# Substitutions in a minibinder against a DUF1130 protein

The target was a DUF1130-containing protein from Flavobacteriaceae.

Target sequence: MHPEIFTIGYGNQRIEDIIFKLKRFGVTLLVDVRTTPFSRFNPNFRKVKLELHLMNNDIKYLFLGNELGGRPNDVSCYTDNVVDYDKVIRTEIFQEGINAVKELSTDFNIVLLCAELNPNSCHRKAMIGDYLELMGYRVKHILKDGTILNELF

Starting minibinder sequence: MSESVKERAERAIRQLEQLAEQLPGAAERAEMRDLIRRLRDLVETEEDYKLVNRFIGTVQERIARR

Backbone model:
Amino acid sequence: MHPEIFTIGYGNQRIEDIIFKLKRFGVTLLVDVRTTPFSRFNPNFRKVKLELHLMNNDIKYLFLGNELGGRPNDVSCYTDNVVDYDKVIRTEIFQEGINAVKELSTDFNIVLLCAELNPNSCHRKAMIGDYLELMGYRVKHILKDGTILNELF
Amino acid sequence: MSESVKERAERAIRQLEQLAEQLPGAAERAEMRDLIRRLRDLVETEEDYKLVNRFIGTVQERIARR
């Protein structure tokens, strides 16, 4: 049985709210899947500051935005100027990112991080999470209220 | 004479550089040097300084446990 993989989107949440949820679910590695790890309106989620907050809370950080970002640089990943996830998942760079997540999931409790609050409007679910589920992983999307998408209770 | 946030941050960064060299693993030291290099120009506010100062404590604690 494959380990669980979490996802989370910070939206307008405070860094303390995110860390609380990560610790509640036993997360030990945050994988940043933002193409650009920057936030104008939420500075604590800028890459360097986020790294410090995580390290202060015993959570490791890995940037995989080049591999797993929702806005890839490769123009062949687009259909009519809109990102086409069916094309992205066939690329070598996406597969490298997925393989890194799979390998690290054996040693770490992983969360995939992006900015969008709602997982149903984010590449973290539609591109990455749905792909990992096809491969037999259990993917759990952490919502703003701390519950998991589509779980009762 | 009061120190600016920038001056306190620079001192904190220098302290962190010294501590980084005391970390036990070569890979861990290299990772810390890279983080400090990226951090050097990004500390602008009192909140940023407090974050770095807390991180110094985190690194000191890790060194003491080895």

All structures and outcomes described here were predicted computationally, and none was measured in an experiment.

## Trial 1: R54A

The substitution R54A, in binder helix 3, was predicted to be neutral. The arginine had rested against target N56, which alanine only grazed, while the backbone of binder L51 gained a hydrogen bond to that asparagine. The long side chain therefore appeared dispensable in this setting. The starting sequence remained the working design.

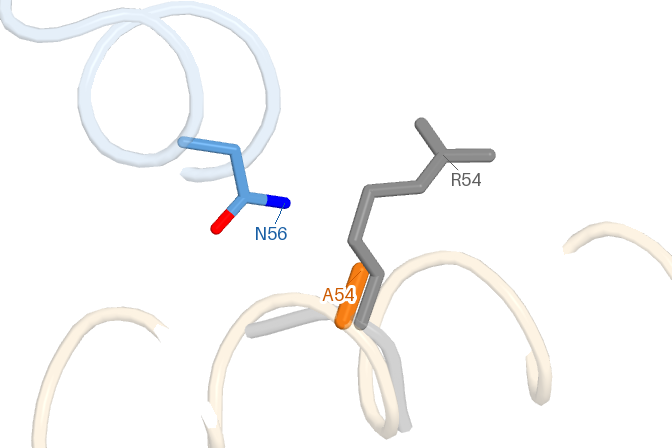
R54A beside target N56, with the old side chain in gray, the new one in orange and target residues in blue. The close-ups each come from a single predicted structure, whose polar contacts are dashed; the discussion ignores those that don't recur across predictions.

## Trial 2: L51Q

L51Q, also in helix 3, was predicted to be deleterious and was not kept. The leucine had packed against target K49, L52 and H53, whereas the glutamine variant could not be placed reliably on the target. A polar amide was probably a poor partner for target L52 and the hydrocarbon stem of K49.

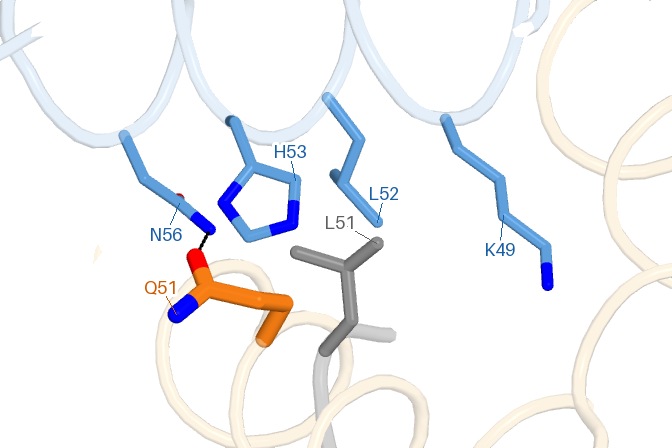
L51Q with target K49, L52, H53 and N56.

## Trial 3: L35N

In helix 2, the prediction for L35N was deleterious, and leucine was retained. It had lain against target E51 and L52, and with asparagine the binding arrangement became uncertain. The shorter, polar side chain presumably could not provide the same nonpolar cover for target L52.

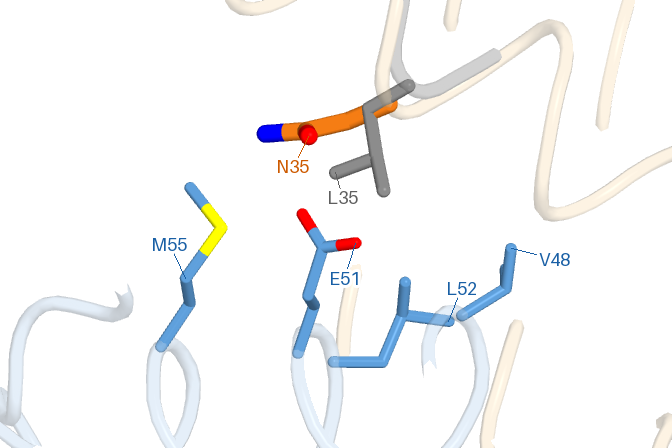
L35N, overlaid on the pose of the earlier design, with target V48, E51, L52 and M55.

## Trial 4: R38G

R38G was predicted to be beneficial and entered the working design. This helix 2 arginine had packed against target V48 and formed a salt bridge with target E51, but it also sat near the positive charge of target K47. Glycine kept only a faint contact with V48. Relief from repulsion or crowding may have outweighed both the lost salt bridge and the usual cost of glycine in a helix.

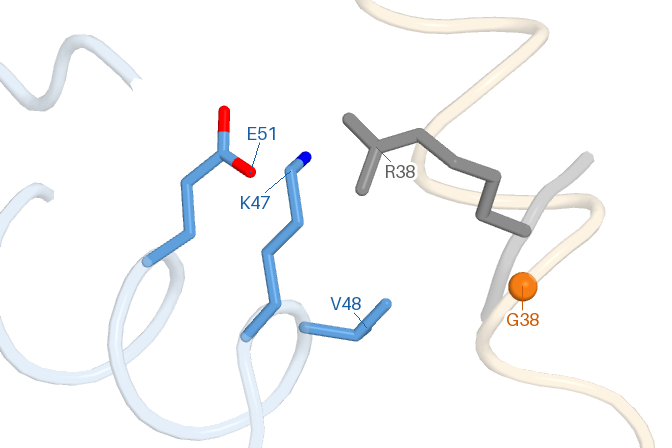
R38G with target K47, V48 and E51.

## Trial 5: L51S

A strongly deleterious effect was predicted for L51S, which was discarded. With the leucine no longer there to meet target K49, L52 and H53, no dependable model of the complex emerged. Serine is both small and polar, so the result suggested, as glutamine had, a need for hydrophobic packing here.

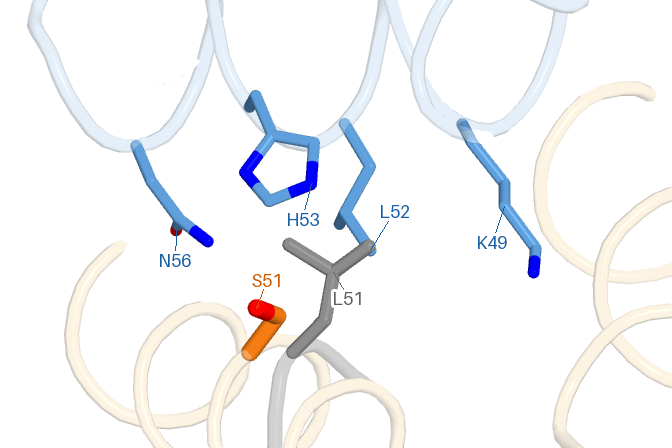
L51S beside target K49, L52, H53 and N56.

## Trial 6: F55Y

F55Y, in helix 3, was predicted to be strongly deleterious and was not adopted. The phenylalanine had contacted target L52, M55 and N56, but the tyrosine variant had no well-defined placement. Tyrosine adds only a hydroxyl, which may have lacked room or a hydrogen-bonding partner at the tip of the ring.

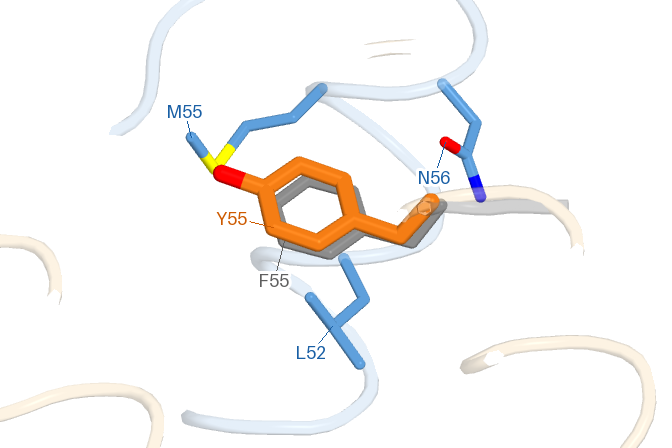
F55Y with target L52, M55 and N56.

## Trial 7: L35K

The substitution L35K was predicted to be deleterious, leaving the working design unchanged. Lysine kept the contact with target E51, added a salt bridge to it and reached target M55, but lost the leucine's packing against target L52. An exposed charge pair apparently did not repay the loss of that hydrophobic contact.

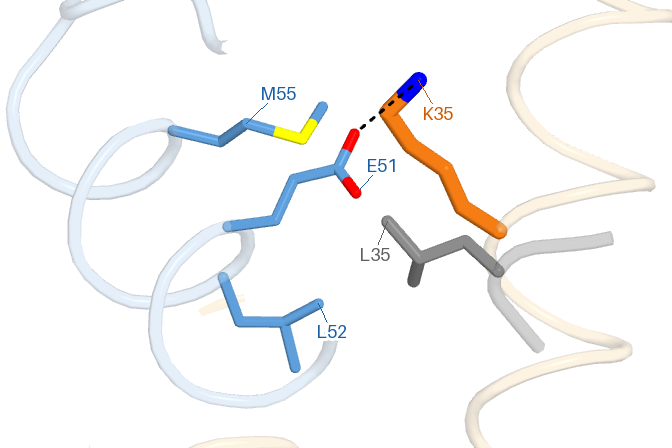
L35K with target E51, L52 and M55.

## Trial 8: L39T

For L39T, in helix 2, the predicted effect was neutral, and leucine stayed. It had packed against target V48 and L52, both of which the shorter threonine only brushed. The position seemed tolerant, although the contacts did not explain why looser packing carried no clear cost.

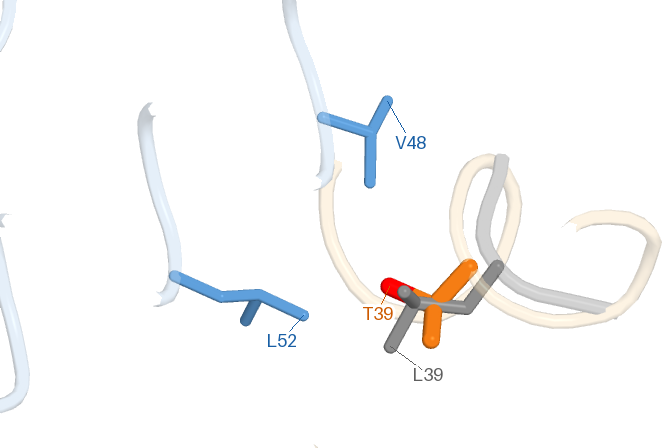
L39T beside target V48 and L52.

## Trial 9: L51F and R62T

Together, the helix 3 substitutions L51F and R62T were predicted to be strongly deleterious, and neither was kept. Binder L51 had sat against target K49, L52 and H53, while binder R62 had scarcely reached target M55. The variant could not be positioned with confidence. A rigid aromatic ring may have fitted the leucine's site poorly, but its effect could not be separated from that of R62T.

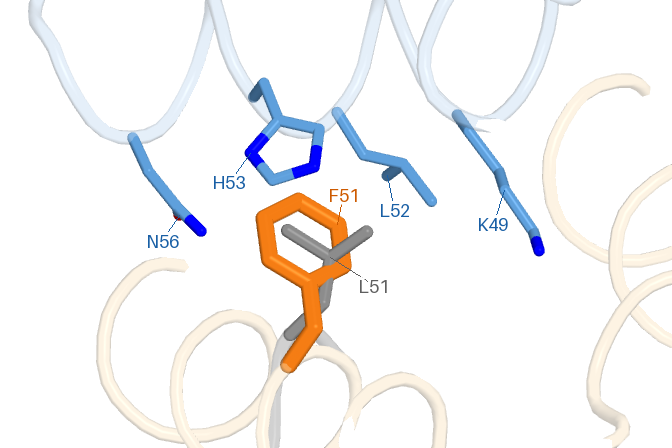
L51F with target K49, L52, H53 and N56.

## Trial 10: F55T

F55T was predicted to be beneficial and joined R38G in the working design. The ring's packing against target L52, M55 and N56 gave way to a hydrogen bond from threonine to N56. In addition, binder M32 now packed against target M55, and binder T58 against N56. Unlike tyrosine, threonine offers a hydroxyl on a compact side chain, which plausibly supplied a polar partner while letting neighboring residues settle closer.

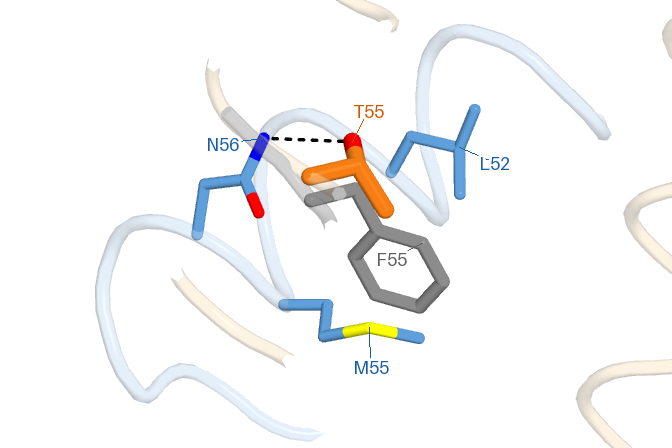
F55T with target L52, M55 and N56.

## Trial 11: L35K and T58V

Pairing L35K with T58V was predicted to be deleterious, and the pair was dropped. Binder L35 had by now contacted target V48, E51 and L52, whereas lysine met E51 and M55. In helix 3, valine preserved the packing of T58 against target N56 but not its hydrogen bond. Either loss could have contributed, and L35K alone had already been unfavorable in an earlier working design.

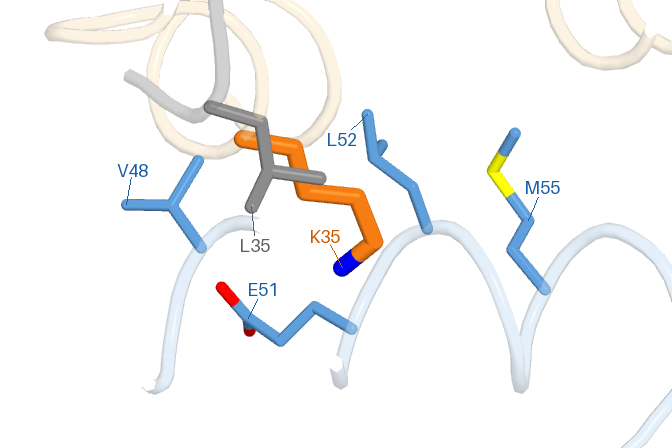
L35K beside target V48, E51, L52 and M55.

## Trial 12: L39M and D41E

The combination of L39M and D41E, both in helix 2, was predicted to be beneficial, and both were carried forward. Methionine retained the leucine's contacts with target V48 and L52 and extended to target K49. Binder position 41 made no consistent target contact as either aspartate or glutamate. The longer, flexible methionine offered a plausible explanation, but the trial did not isolate either substitution.

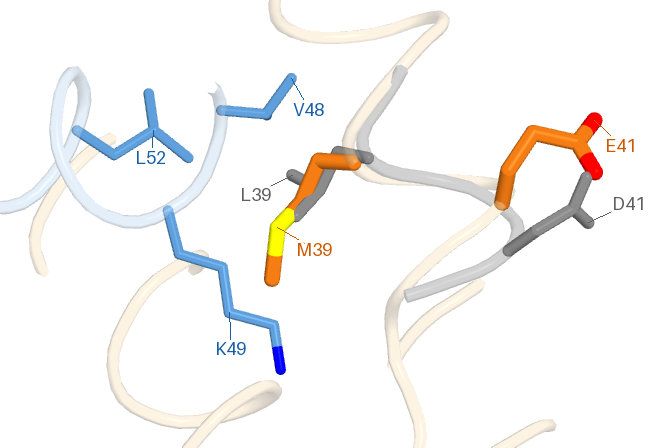
L39M and D41E with target V48, K49 and L52.

## Trial 13: T55V and R62I

When T55V and R62I were made together, the predicted effect was strongly deleterious, so neither was retained. Binder T55 had hydrogen-bonded to target N56, and binder R62 had come to rest against target M55. The variant yielded no reliable bound arrangement. Valine resembles threonine in shape but lacks its hydroxyl, making the loss of that hydrogen bond one possible cause and the shorter reach of isoleucine at position 62 another.

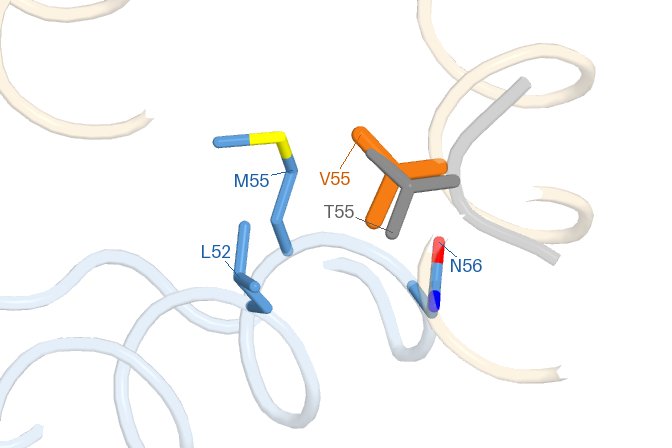
T55V with target L52, M55 and N56.

## Trial 14: T58V

On its own, T58V was predicted to be deleterious, and threonine was kept. Valine still packed against target N56 but could not form the hydrogen bond, and binder E31 now lay near the like charge of target E51. Because the two side chains are similar in size, the result pointed to the hydroxyl as the useful feature of T58.

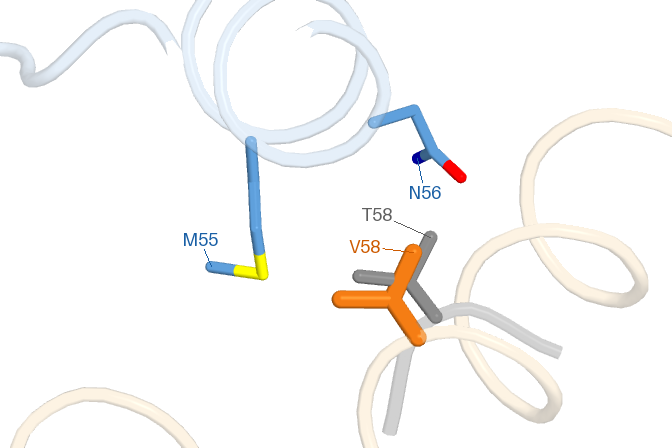
T58V beside target M55 and N56.

## Trial 15: G38S and M39L

G38S with the reversion M39L was predicted to be deleterious and was set aside. Serine pressed against target V48 more than glycine had. Leucine kept target V48 and L52 but no longer reached target K49, and binder L42 lost its contact with that lysine too. Reduced packing around K49 may have been responsible, although added bulk at position 38 could not be excluded.

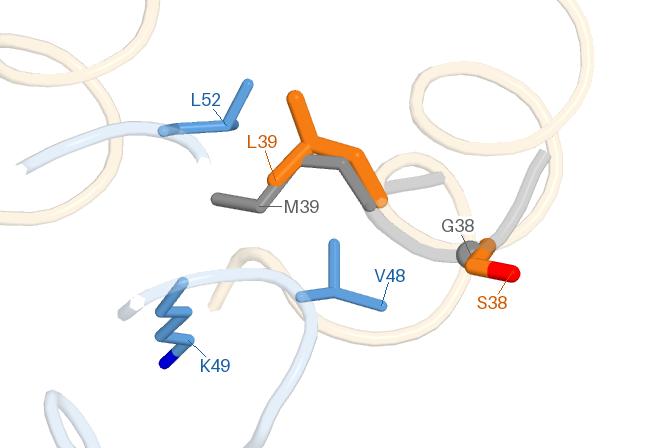
M39L and G38S with target V48, K49 and L52.

## Trial 16: L42I and R54A

The pair L42I and R54A was predicted to be deleterious and was not adopted. In helix 2, isoleucine contacted target V48 and K49 as leucine had, but binder M39 lost its packing against both. Binder R54 had only skimmed target H53 and N56, and alanine skimmed N56 alone. Binder E47 also came near the like charge of target E16. Since R54A had been neutral in the starting design, the β-branched isoleucine may have disturbed its neighbor, though L42I was never tested alone.

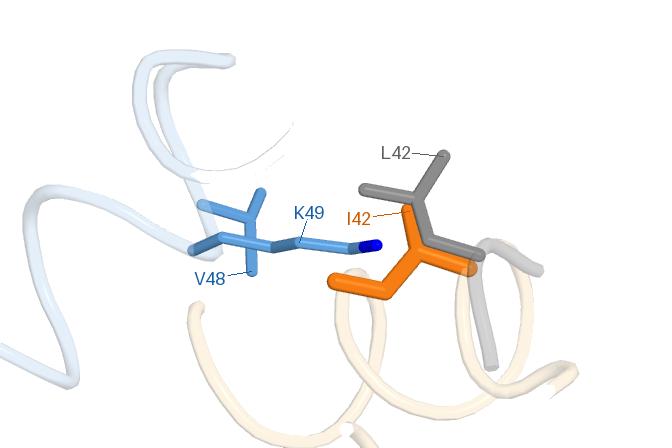
L42I beside target V48 and K49.

## The resulting design and the target's preferences

The best design was the one from trial 12, carrying R38G, L39M, D41E and F55T. It was predicted to be far better than the starting design, and its interface was modelled with confidence.

Final sequence: MSESVKERAERAIRQLEQLAEQLPGAAERAEMRDLIRGMRELVETEEDYKLVNRTIGTVQERIARR

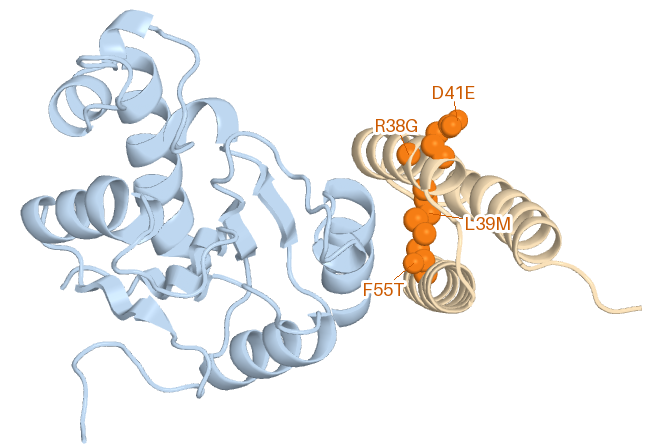
The whole final complex, with the target in pale blue, the binder in pale orange and the side chains that differ from the start as orange spheres.

The predictions favored hydrophobic, non-aromatic side chains around the helical target residues V48, K49 and L52. Binder L35, M39, L42 and L51 supplied this packing, beside an untested salt bridge from binder D48 to target K49. Leucine was preferred at positions 35 and 51, whereas position 39 was more forgiving. Further along the target helix, N56 was best matched by small hydrogen-bonding side chains, binder T55 and T58, while binder M32 and R62 covered target M55.

The predictions disfavored polar replacements at binder positions 35 and 51, including a lysine at 35 that gained a salt bridge, as well as tyrosine at 55 and valine at 58. Phenylalanine at 51, isoleucine at 42, valine at 55 and replacements of R62 were unfavorable too, but were tested only in pairs. At position 38, near target K47, they favored glycine over a bulky, positively charged arginine.